# Side-chain substitutions in a nanobody against ribosomal protein bS20

The starting design is a nanobody (VHH) set against a helical, largely basic surface of small ribosomal subunit protein bS20 from Lentisphaera. All structures and binding outcomes here are computational estimates, and none has been measured.

Target sequence: MAHAPSAKRHIRADEKKRVRNKARKSAITTLEKKFNAALTEGNTEEAKKALQVCFSAYDRAVKKGVVKRATADRRKSRLNLALNKASK

Starting nanobody: QVQLVESGGGLVQAGGSLRLSCAASGFTISGYDAHWYRQAPGKEREWVAAIFYDGGLTHYADSVKGRFTISRDNAKNTVYLQMNSLKPEDTAVYYCNVNPPDDRFDEDSYWGQGTQVTVSA

Folding the sequences together gives this model.
């Protein structure tokens, strides 16, 4: 039997949110890879720019409830340490 | 069984010191980044300190920088947090957390049960 219209709409809404949250996490992953690539190339100025983009992406994810603030702070700390290590 | 067990919490006067321990069992901690988090009553859990698995580099939240030191002893499968110059604001349950270096979203991490730290005025 087909679901009632409200049940189908609820399922679609949950699926749409799940897809957006996955896309936000995937975007963060891509931005971190770009940052790491800049570090590997020794391009410190590009790495600094990419780091700020990562920080902004984590901040947006926290605001949208996709990532906990404590988790975002943990990741920002690791990214900062990676930049500092490569710059020395 | 896979466990992280925190110990060393207690009651201390402001200005005092405590050393927290986080002992891992059932797995080897050496391949993991290690962290301390804390949660005060009615507040969100906050990140406190981190130590890299691959070189011992450390980083701290601004609120504890200069007062707290995170360290690890891979031979004892243990992570430590030395807390000096304690303030009443440091009162919280302290949690040990470990995760793989590429765990961006806390999906593959281990957590302890927590140890209470209470700092009296």
């Amino acid at each position: 039997m087909a679901h009632a219209p409200s049940a189908k709409r609820h399922i679609r809404a949950d699926e749409k949110k799940r897809v957006r949250n996955k896309a936000r996490k995937s975007a963060i992953t891509t931005l971190e890879k770009k940052f790491n690539a800049a570090l590997t190339e020794g391009n410190t100025e590009e790495a600094k720019k990419a780091l700020q983009v990562c920080f902004s992406a984590y901040d947006r994810a926290v605001k949208k409830g996709v990532v906990k603030r404590a988790t975002a702070d943990r990741r920002k700390s690791r990214l900062n340490l990676a930049l500092n290590k490569a710059s020395k | 069984q896979v466990q992280l067990v925190e110990s060393g919490g207690g009651l201390v006067q402001a200005g005092g010191s405590l050393r927290l321990s986080c002992a891992a069992s059932g797995f080897t901690i050496s391949g993991y980044d290690a962290h301390w988090y804390r949660q005060a009553p009615g507040k969100e859990r906050e990140w406190v300190a981190a130590i890299f698995y691959d070189g011992g580099l450390t980083h701290y939240a601004d609120s504890v920088k200069g007062r707290f030191t995170i360290s690890r002893d891979n031979a004892k499968n243990t992570v430590y947090l030395q807390m000096n110059s304690l303030k009443p604001e440091d009162t919280a349950v302290y949690y040990c957390n470990v995760n793989p270096p590429d765990d961006r979203f806390d999906e593959d991490s281990y957590w302890g049960q927590g140890t209470q730290v209470t700092v009296s005025a």

Numbering is sequential along each chain. The binder's CDR1 and CDR2 lie against target R74, S77, R78 and L81, while framework Y37 and W47 cover the stretch from target A70 to S77. CDR3 reaches target T71, R74 and R75, and also the helix running through K25, I28, T29 and E32. All substitutions are in the binder.

## F52Y and D103S

Binder F52 packs against target R78 and L81, and D103 has a backbone hydrogen bond to target R74. Are F52Y and D103S worth making?

Result: Probably not; binding is predicted to fall sharply, and no reliable pose emerges. The added hydroxyl may fit poorly, or serine may change the shape of CDR3. The starting design stays.

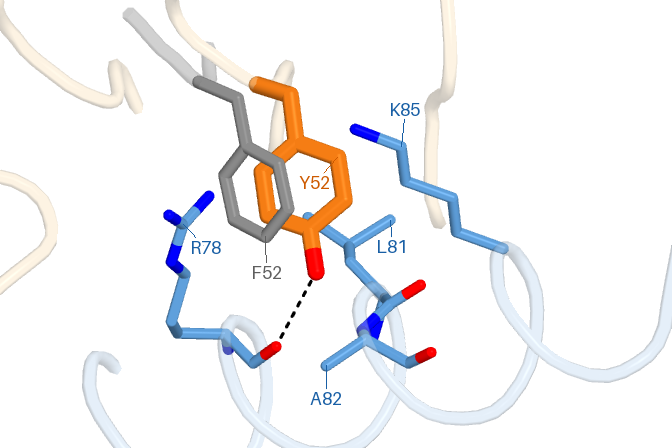
F52Y beside target R78 and L81, with the old side chain gray, the new one orange and target residues blue. Here and below, any dashes link polar atoms that lie close in one sampled model; the text counts only contacts that most of the models share.

## L57F and D106N

Binder L57 grazes target L81 and K85. D106 packs and hydrogen-bonds with target T71 and forms a salt bridge with R74. True or false: L57F with D106N strengthens binding.

Result: False; predicted binding is much weaker, with no dependable placement. Asparagine keeps aspartate's size but lacks the charge for a salt bridge, though the larger ring at 57 could also contribute.

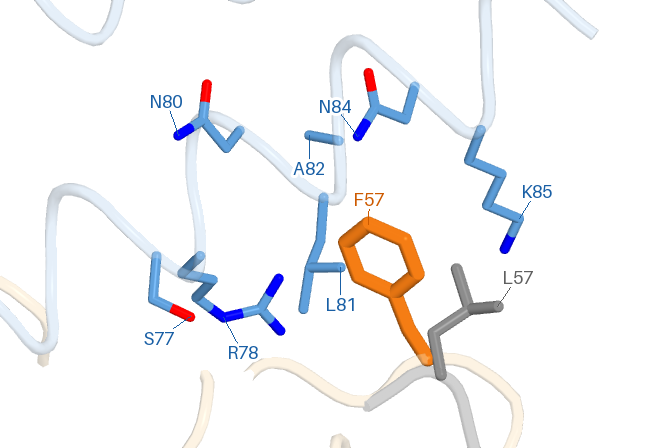
L57F near target L81 and K85, overlaid on the earlier pose.

## H35S, F52M and N97K

Binder H35 rests against target R74, F52 lies on R78 and L81, and N97 just reaches R74. What is expected of H35S, F52M and N97K relative to the starting design?

Result: Binding is likely much improved, and all three substitutions carry forward. M52 keeps the packing on target R78 and L81, while S35 only brushes R74. K97 puts a positive charge near that arginine, and binder E107 loses its salt bridge to target K25.

These contacts do not readily explain the gain. A smaller residue at 35 and a flexible one at 52 may accommodate the target's arginines better, but no single substitution can be credited.

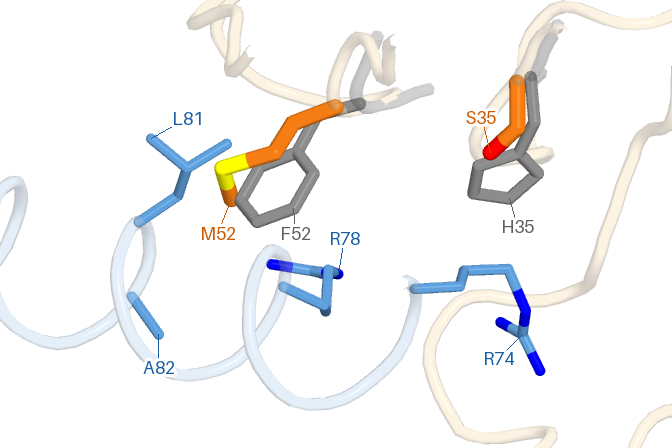
F52M and H35S with target R74, R78 and L81.

## Y53G and T58N

Binder Y53 has only slight contact with target R78, as does binder T58 with target L81. Does Y53G with T58N improve on the best design so far?

Result: No, predicted binding is far worse. G53 still grazes target R78, and N58 has no stable contact. Binder G31 gains a backbone hydrogen bond to target R78, and D33 gains packing and a salt bridge with R74. However, binder W47 loses its packing on target D73, R74 and S77, which may outweigh those additions.

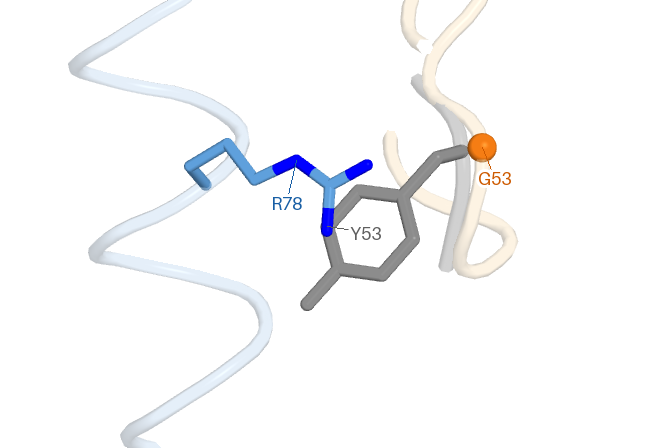
Y53G beside target R78, with the old binder overlaid on the new pose.

## M52D and D106Y

Binder M52 sits against target R78 and L81, while D106 engages T71 and R74. Would M52D with D106Y pay off?

Result: Probably not; a large loss is predicted, and the pose is uncertain. Aspartate is a poor partner for a leucine surface, and tyrosine cannot form a salt bridge with target R74. Either could be responsible.

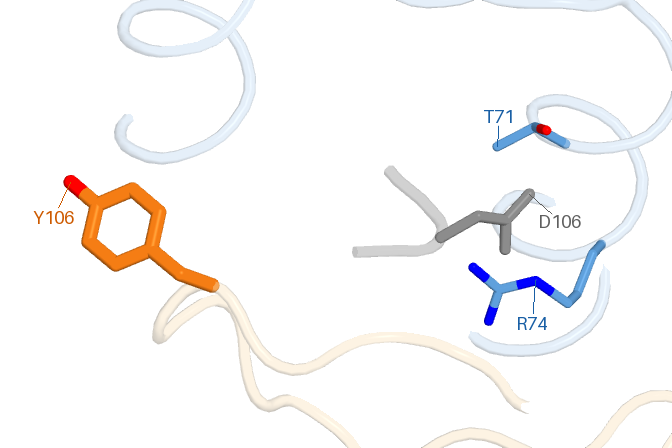
D106Y near target T71 and R74, overlaid on the earlier pose.

## D103K, F105L and D106R

Binder D103 and D106 both bond to target R74, and F105 packs against target K25, I28 and V67. True or false: D103K, F105L and D106R together tighten binding.

Result: False; modelled binding weakens greatly, without a credible pose. Turning two acidic residues basic beside an arginine probably causes repulsion, and leucine may cover the hydrophobic patch less fully.

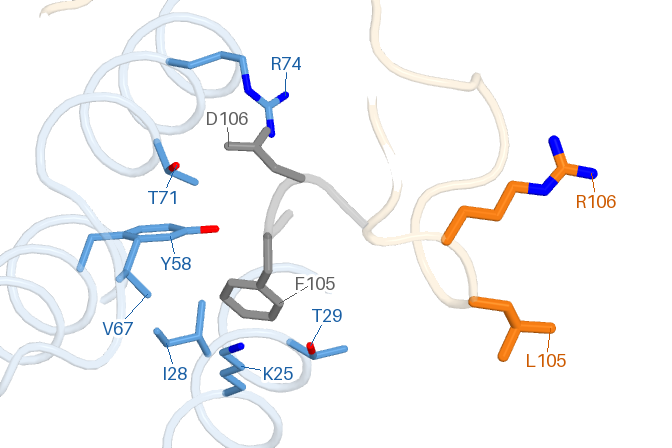
F105L and D106R with target I28, V67, T71 and R74, overlaid on the earlier pose.

## R104Q and F105L

Binder R104 packs on target T29 and E32 and forms a salt bridge with E32, although it lies near the like-charged R75. F105 covers the patch around target I28. How should R104Q with F105L compare with the best design so far?

Result: Binding is likely to be severely impaired, and no firm pose is found. Glutamine would remove the repulsion from target R75 but also the charge pairing with E32. Together with the lost ring, that may loosen CDR3 from this helix.

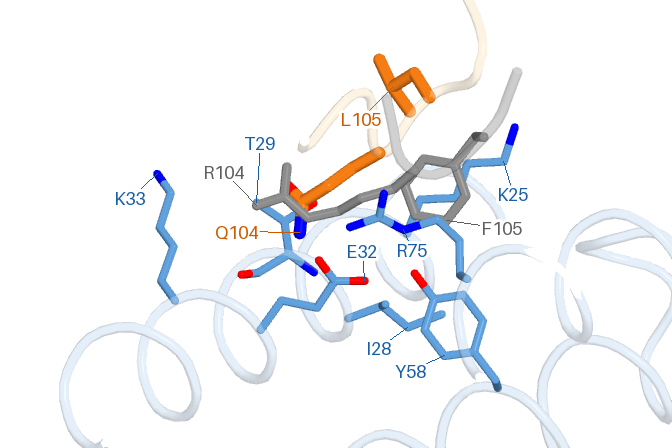
R104Q and F105L with target I28, T29, E32 and R75, overlaid on the earlier pose.

## Y53E and D102W

Binder Y53 skims target R78, and D102 skims target R75. Do Y53E and D102W help binding?

Result: No, the prediction is much worse and gives no trustworthy pose. Such light contacts explain little. Tryptophan may be too bulky, or the original residues may support their loops.

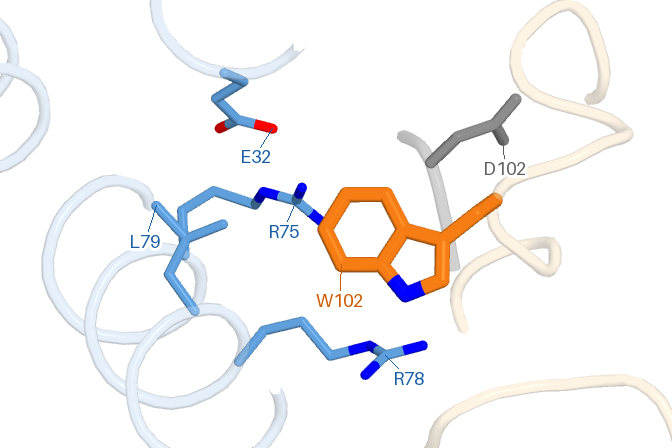
D102W near target R75 and R78, overlaid on the earlier pose.

## N99S and D106E

Binder N99 packs against target R74, the salt-bridge partner of D106. Is it worth trying N99S with D106E?

Result: Probably not; predicted binding drops steeply, leaving the placement unresolved. Glutamate keeps the charge, but its extra length may spoil the fit to target T71 and R74. The shorter residue at 99 could matter too.

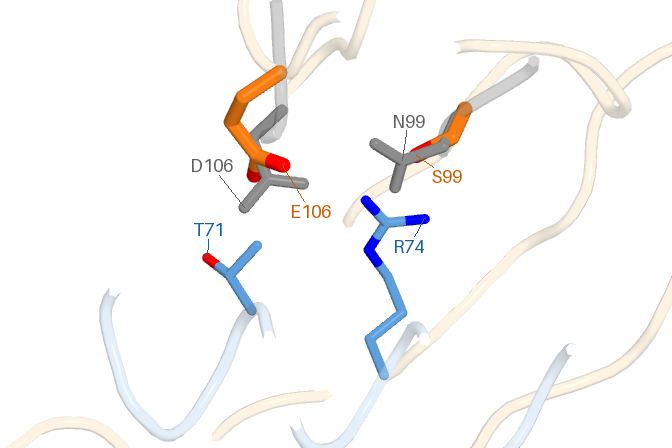
D106E and N99S with target T71 and R74, overlaid on the earlier pose.

## D33Q and S35N

Binder D33 packs against target R78 and forms a salt bridge with it, while S35 lightly touches R74. True or false: D33Q with S35N strengthens binding.

Result: False; binding is expected to be far weaker, and the model settles on no pose. Glutamine gives up the charge that complements target R78, and asparagine adds bulk near R74.

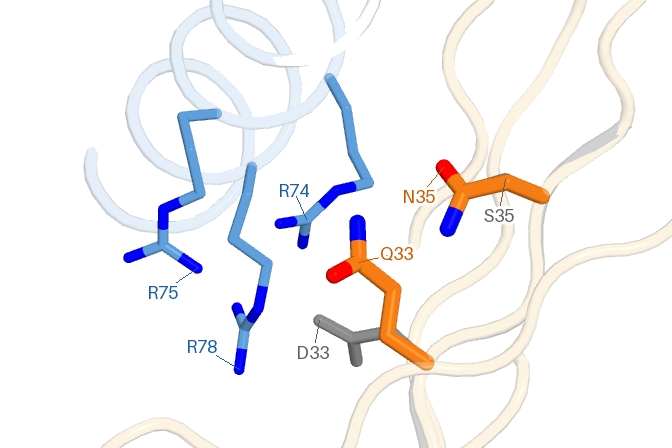
D33Q and S35N with target R74 and R78, overlaid on the earlier pose.

## D33E and S35G

Binder D33 again starts out paired with target R78, and S35 at the edge of R74. What is the expected outcome of D33E with S35G?

Result: Binding is likely improved, and this variant becomes the best design so far. E33 forms salt bridges with both target R74 and R78, while G35 makes no lasting contact. Glutamate's reach, perhaps helped by the space glycine leaves, plausibly lets it serve both arginines.

Elsewhere, binder H59 gains packing on target R78, and E107 regains its bridge to K25. Binder M52 loses its packing on target L81, N99 its packing on R74, and D54 a salt bridge to K85.

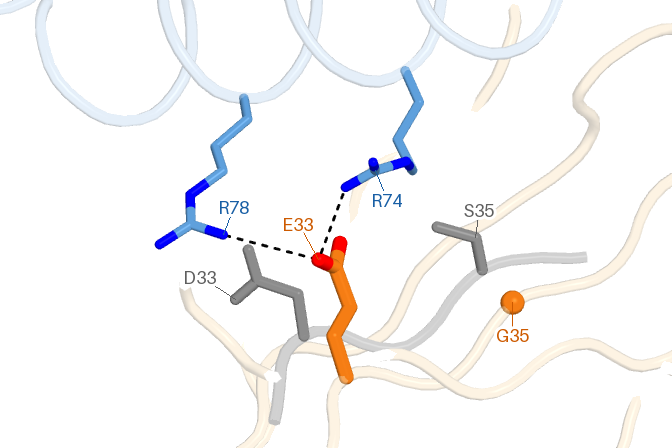
D33E and S35G with target R74 and R78.

## L57F, D103F and F105Y

Binder L57 now packs against target L81. D103 keeps its backbone bond to target R74, and F105 its place on K25, I28 and V67. Do L57F, D103F and F105Y improve binding?

Result: No, computed binding is far poorer, with no convincing pose. Each substitution adds bulk, so crowding is plausible, and tyrosine also brings a polar group to a largely hydrophobic patch.

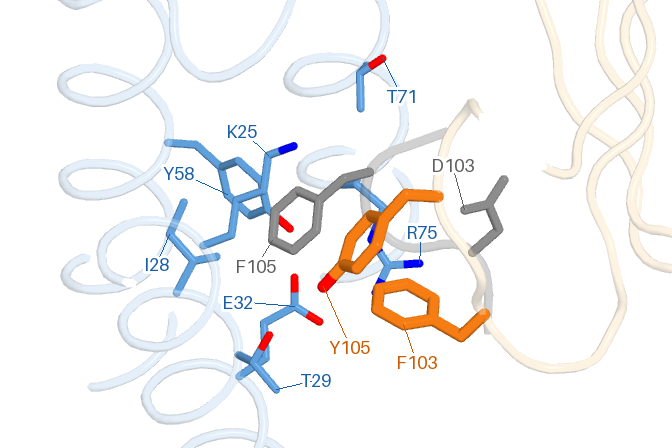
F105Y and D103F with target K25, I28 and R75, overlaid on the earlier pose.

## D103E and D106Q

Binder D103 and D106 hold CDR3 against target R74, with D106 also bonded to T71. Are D103E and D106Q worthwhile?

Result: Probably not; a major decline is predicted, and the pose is unreliable. Both side chains lengthen and position 106 loses its charge, which the acid at 103 apparently cannot make up for.

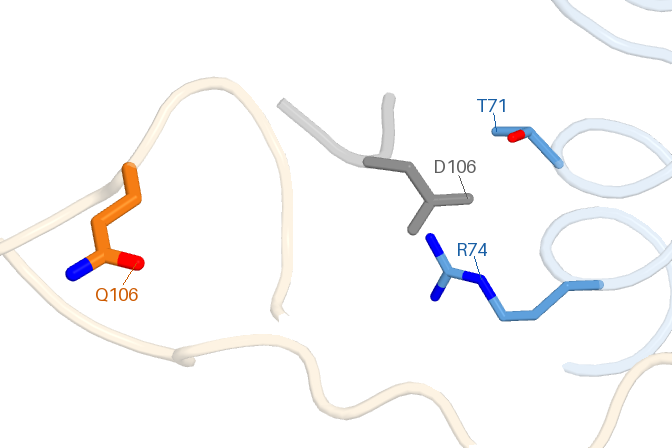
D106Q near target T71 and R74, overlaid on the earlier pose.

## L57F and D106K

Binder L57 lies on target L81, and D106 links target T71 and R74. True or false: L57F with D106K makes binding stronger.

Result: False; predicted binding falls a long way, with no secure placement. Lysine would face target R74 with a like charge. L57F is never tested alone, so its share remains unknown.

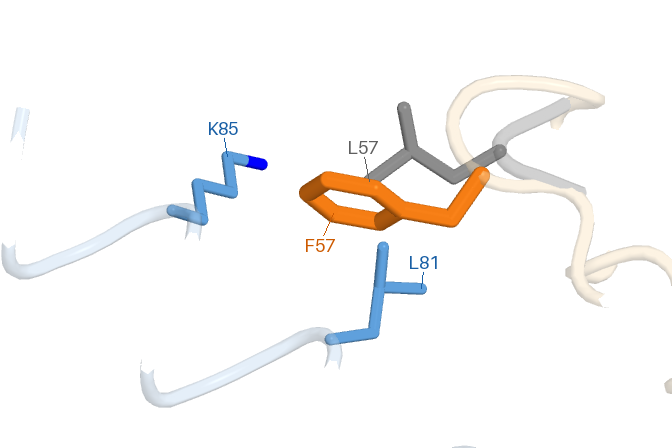
L57F near target L81 and K85, overlaid on the earlier pose.

## P101L and D106S

Binder P101 now only grazes target R78, while D106 bonds to T71 and R74. How are P101L and D106S expected to fare against the best design so far?

Result: Binding is likely much impaired, and no clear pose results. Serine can hydrogen-bond but cannot replace a salt bridge, and removing proline may make CDR3 floppier.

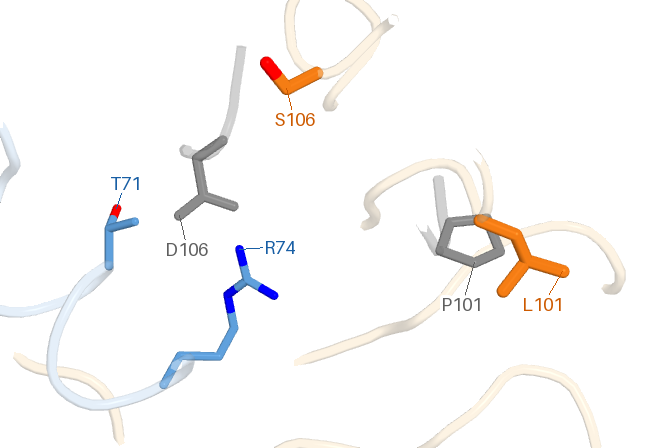
D106S and P101L with target T71 and R74, overlaid on the earlier pose.

## M52I, N99K and D106S

Binder M52 packs on target R78, N99 now barely reaches R74, and D106 pairs with that arginine. Does combining M52I, N99K and D106S improve binding?

Result: No, it is predicted to be far worse, and the placement is doubtful. Removing an acid and adding a base near target R74 probably weakens the attraction. Branched isoleucine may also fit less easily than methionine.

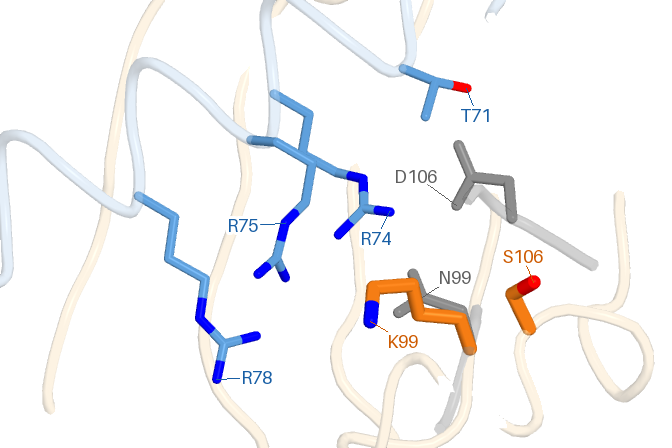
D106S and N99K with target T71, R74 and R78, overlaid on the earlier pose.

## D103E and F105D

Binder D103 has its backbone bond to target R74, and F105 rests on K25, I28 and V67. Is D103E with F105D worth it?

Result: Probably not; a large fall in binding is predicted, and the binder shifts. E103 forms a salt bridge with target R24, and D105 just touches R20. Packing is lost between binder M52 and target R78, binder H59 and target S77, and binder R104 and target T29. A charge probably suits the hydrophobic patch poorly, and the new bridge does not compensate.

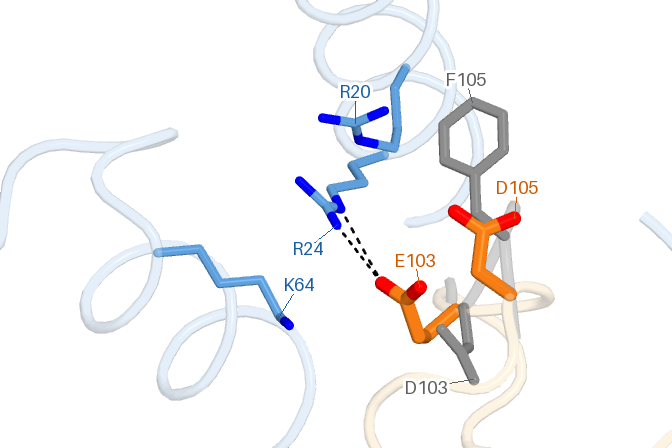
F105D and D103E with target R20 and R24, with the old binder overlaid on the new pose.

## H59T, K97W and F105I

Binder H59 packs against target R74, S77, R78 and L81 and hydrogen-bonds to S77. K97 sits near target R74, and F105 covers the I28 patch. True or false: H59T, K97W and F105I strengthen binding.

Result: False; expected binding is much weaker, with no well-defined pose. Any relief from removing the charge at 97 may be outweighed by tryptophan's bulk or by losing the broad rings at 59 and 105.

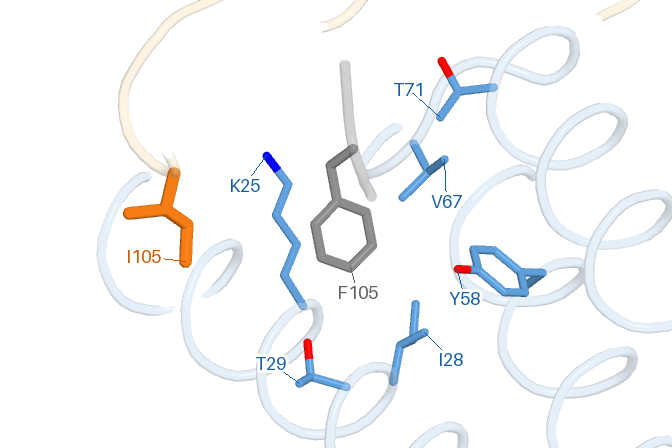
F105I near target K25, I28 and V67, overlaid on the earlier pose.

## The final design and the target's preferences

The best design overall carries D33E, H35G, F52M and N97K. Its modelled interface is confident, and it is predicted to bind far better than the starting design.

Final nanobody: QVQLVESGGGLVQAGGSLRLSCAASGFTISGYEAGWYRQAPGKEREWVAAIMYDGGLTHYADSVKGRFTISRDNAKNTVYLQMNSLKPEDTAVYYCKVNPPDDRFDEDSYWGQGTQVTVSA

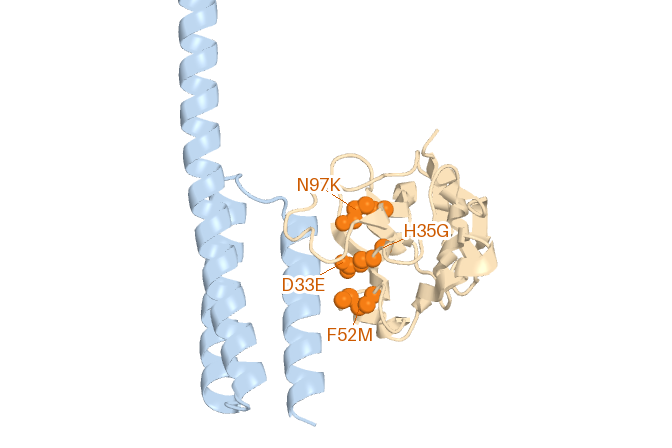
The final complex, with the target pale blue, the binder pale orange and side chains that differ from the start as orange spheres.

Because every variant combines substitutions, preferences at single positions are inferences. The predictions favor acids around the target's arginines: binder E33 reaching R74 and R78, and D106 joining T71 and R74. They also favor a small residue at binder position 35 and a flexible, nonpolar methionine at 52. Binder K97 is tolerated near target R74, but its own benefit is unproven.

Along the same target helix, the favored design keeps binder Y37, W47, L57 and H59 packed on the stretch from A70 to L81. In CDR3, it keeps D103 with its backbone bond to target R74, F105 on I28 and V67, and R104 and E107 paired with target E32 and K25 respectively.

The predictions argue against removing the charge at binder position 33, replacing D103, F105 or D106 even with similar residues, and adding bulky rings to the loops. They also discourage trading broad packing for a new salt bridge, or assuming that a lightly touching residue such as binder Y53 is free to change.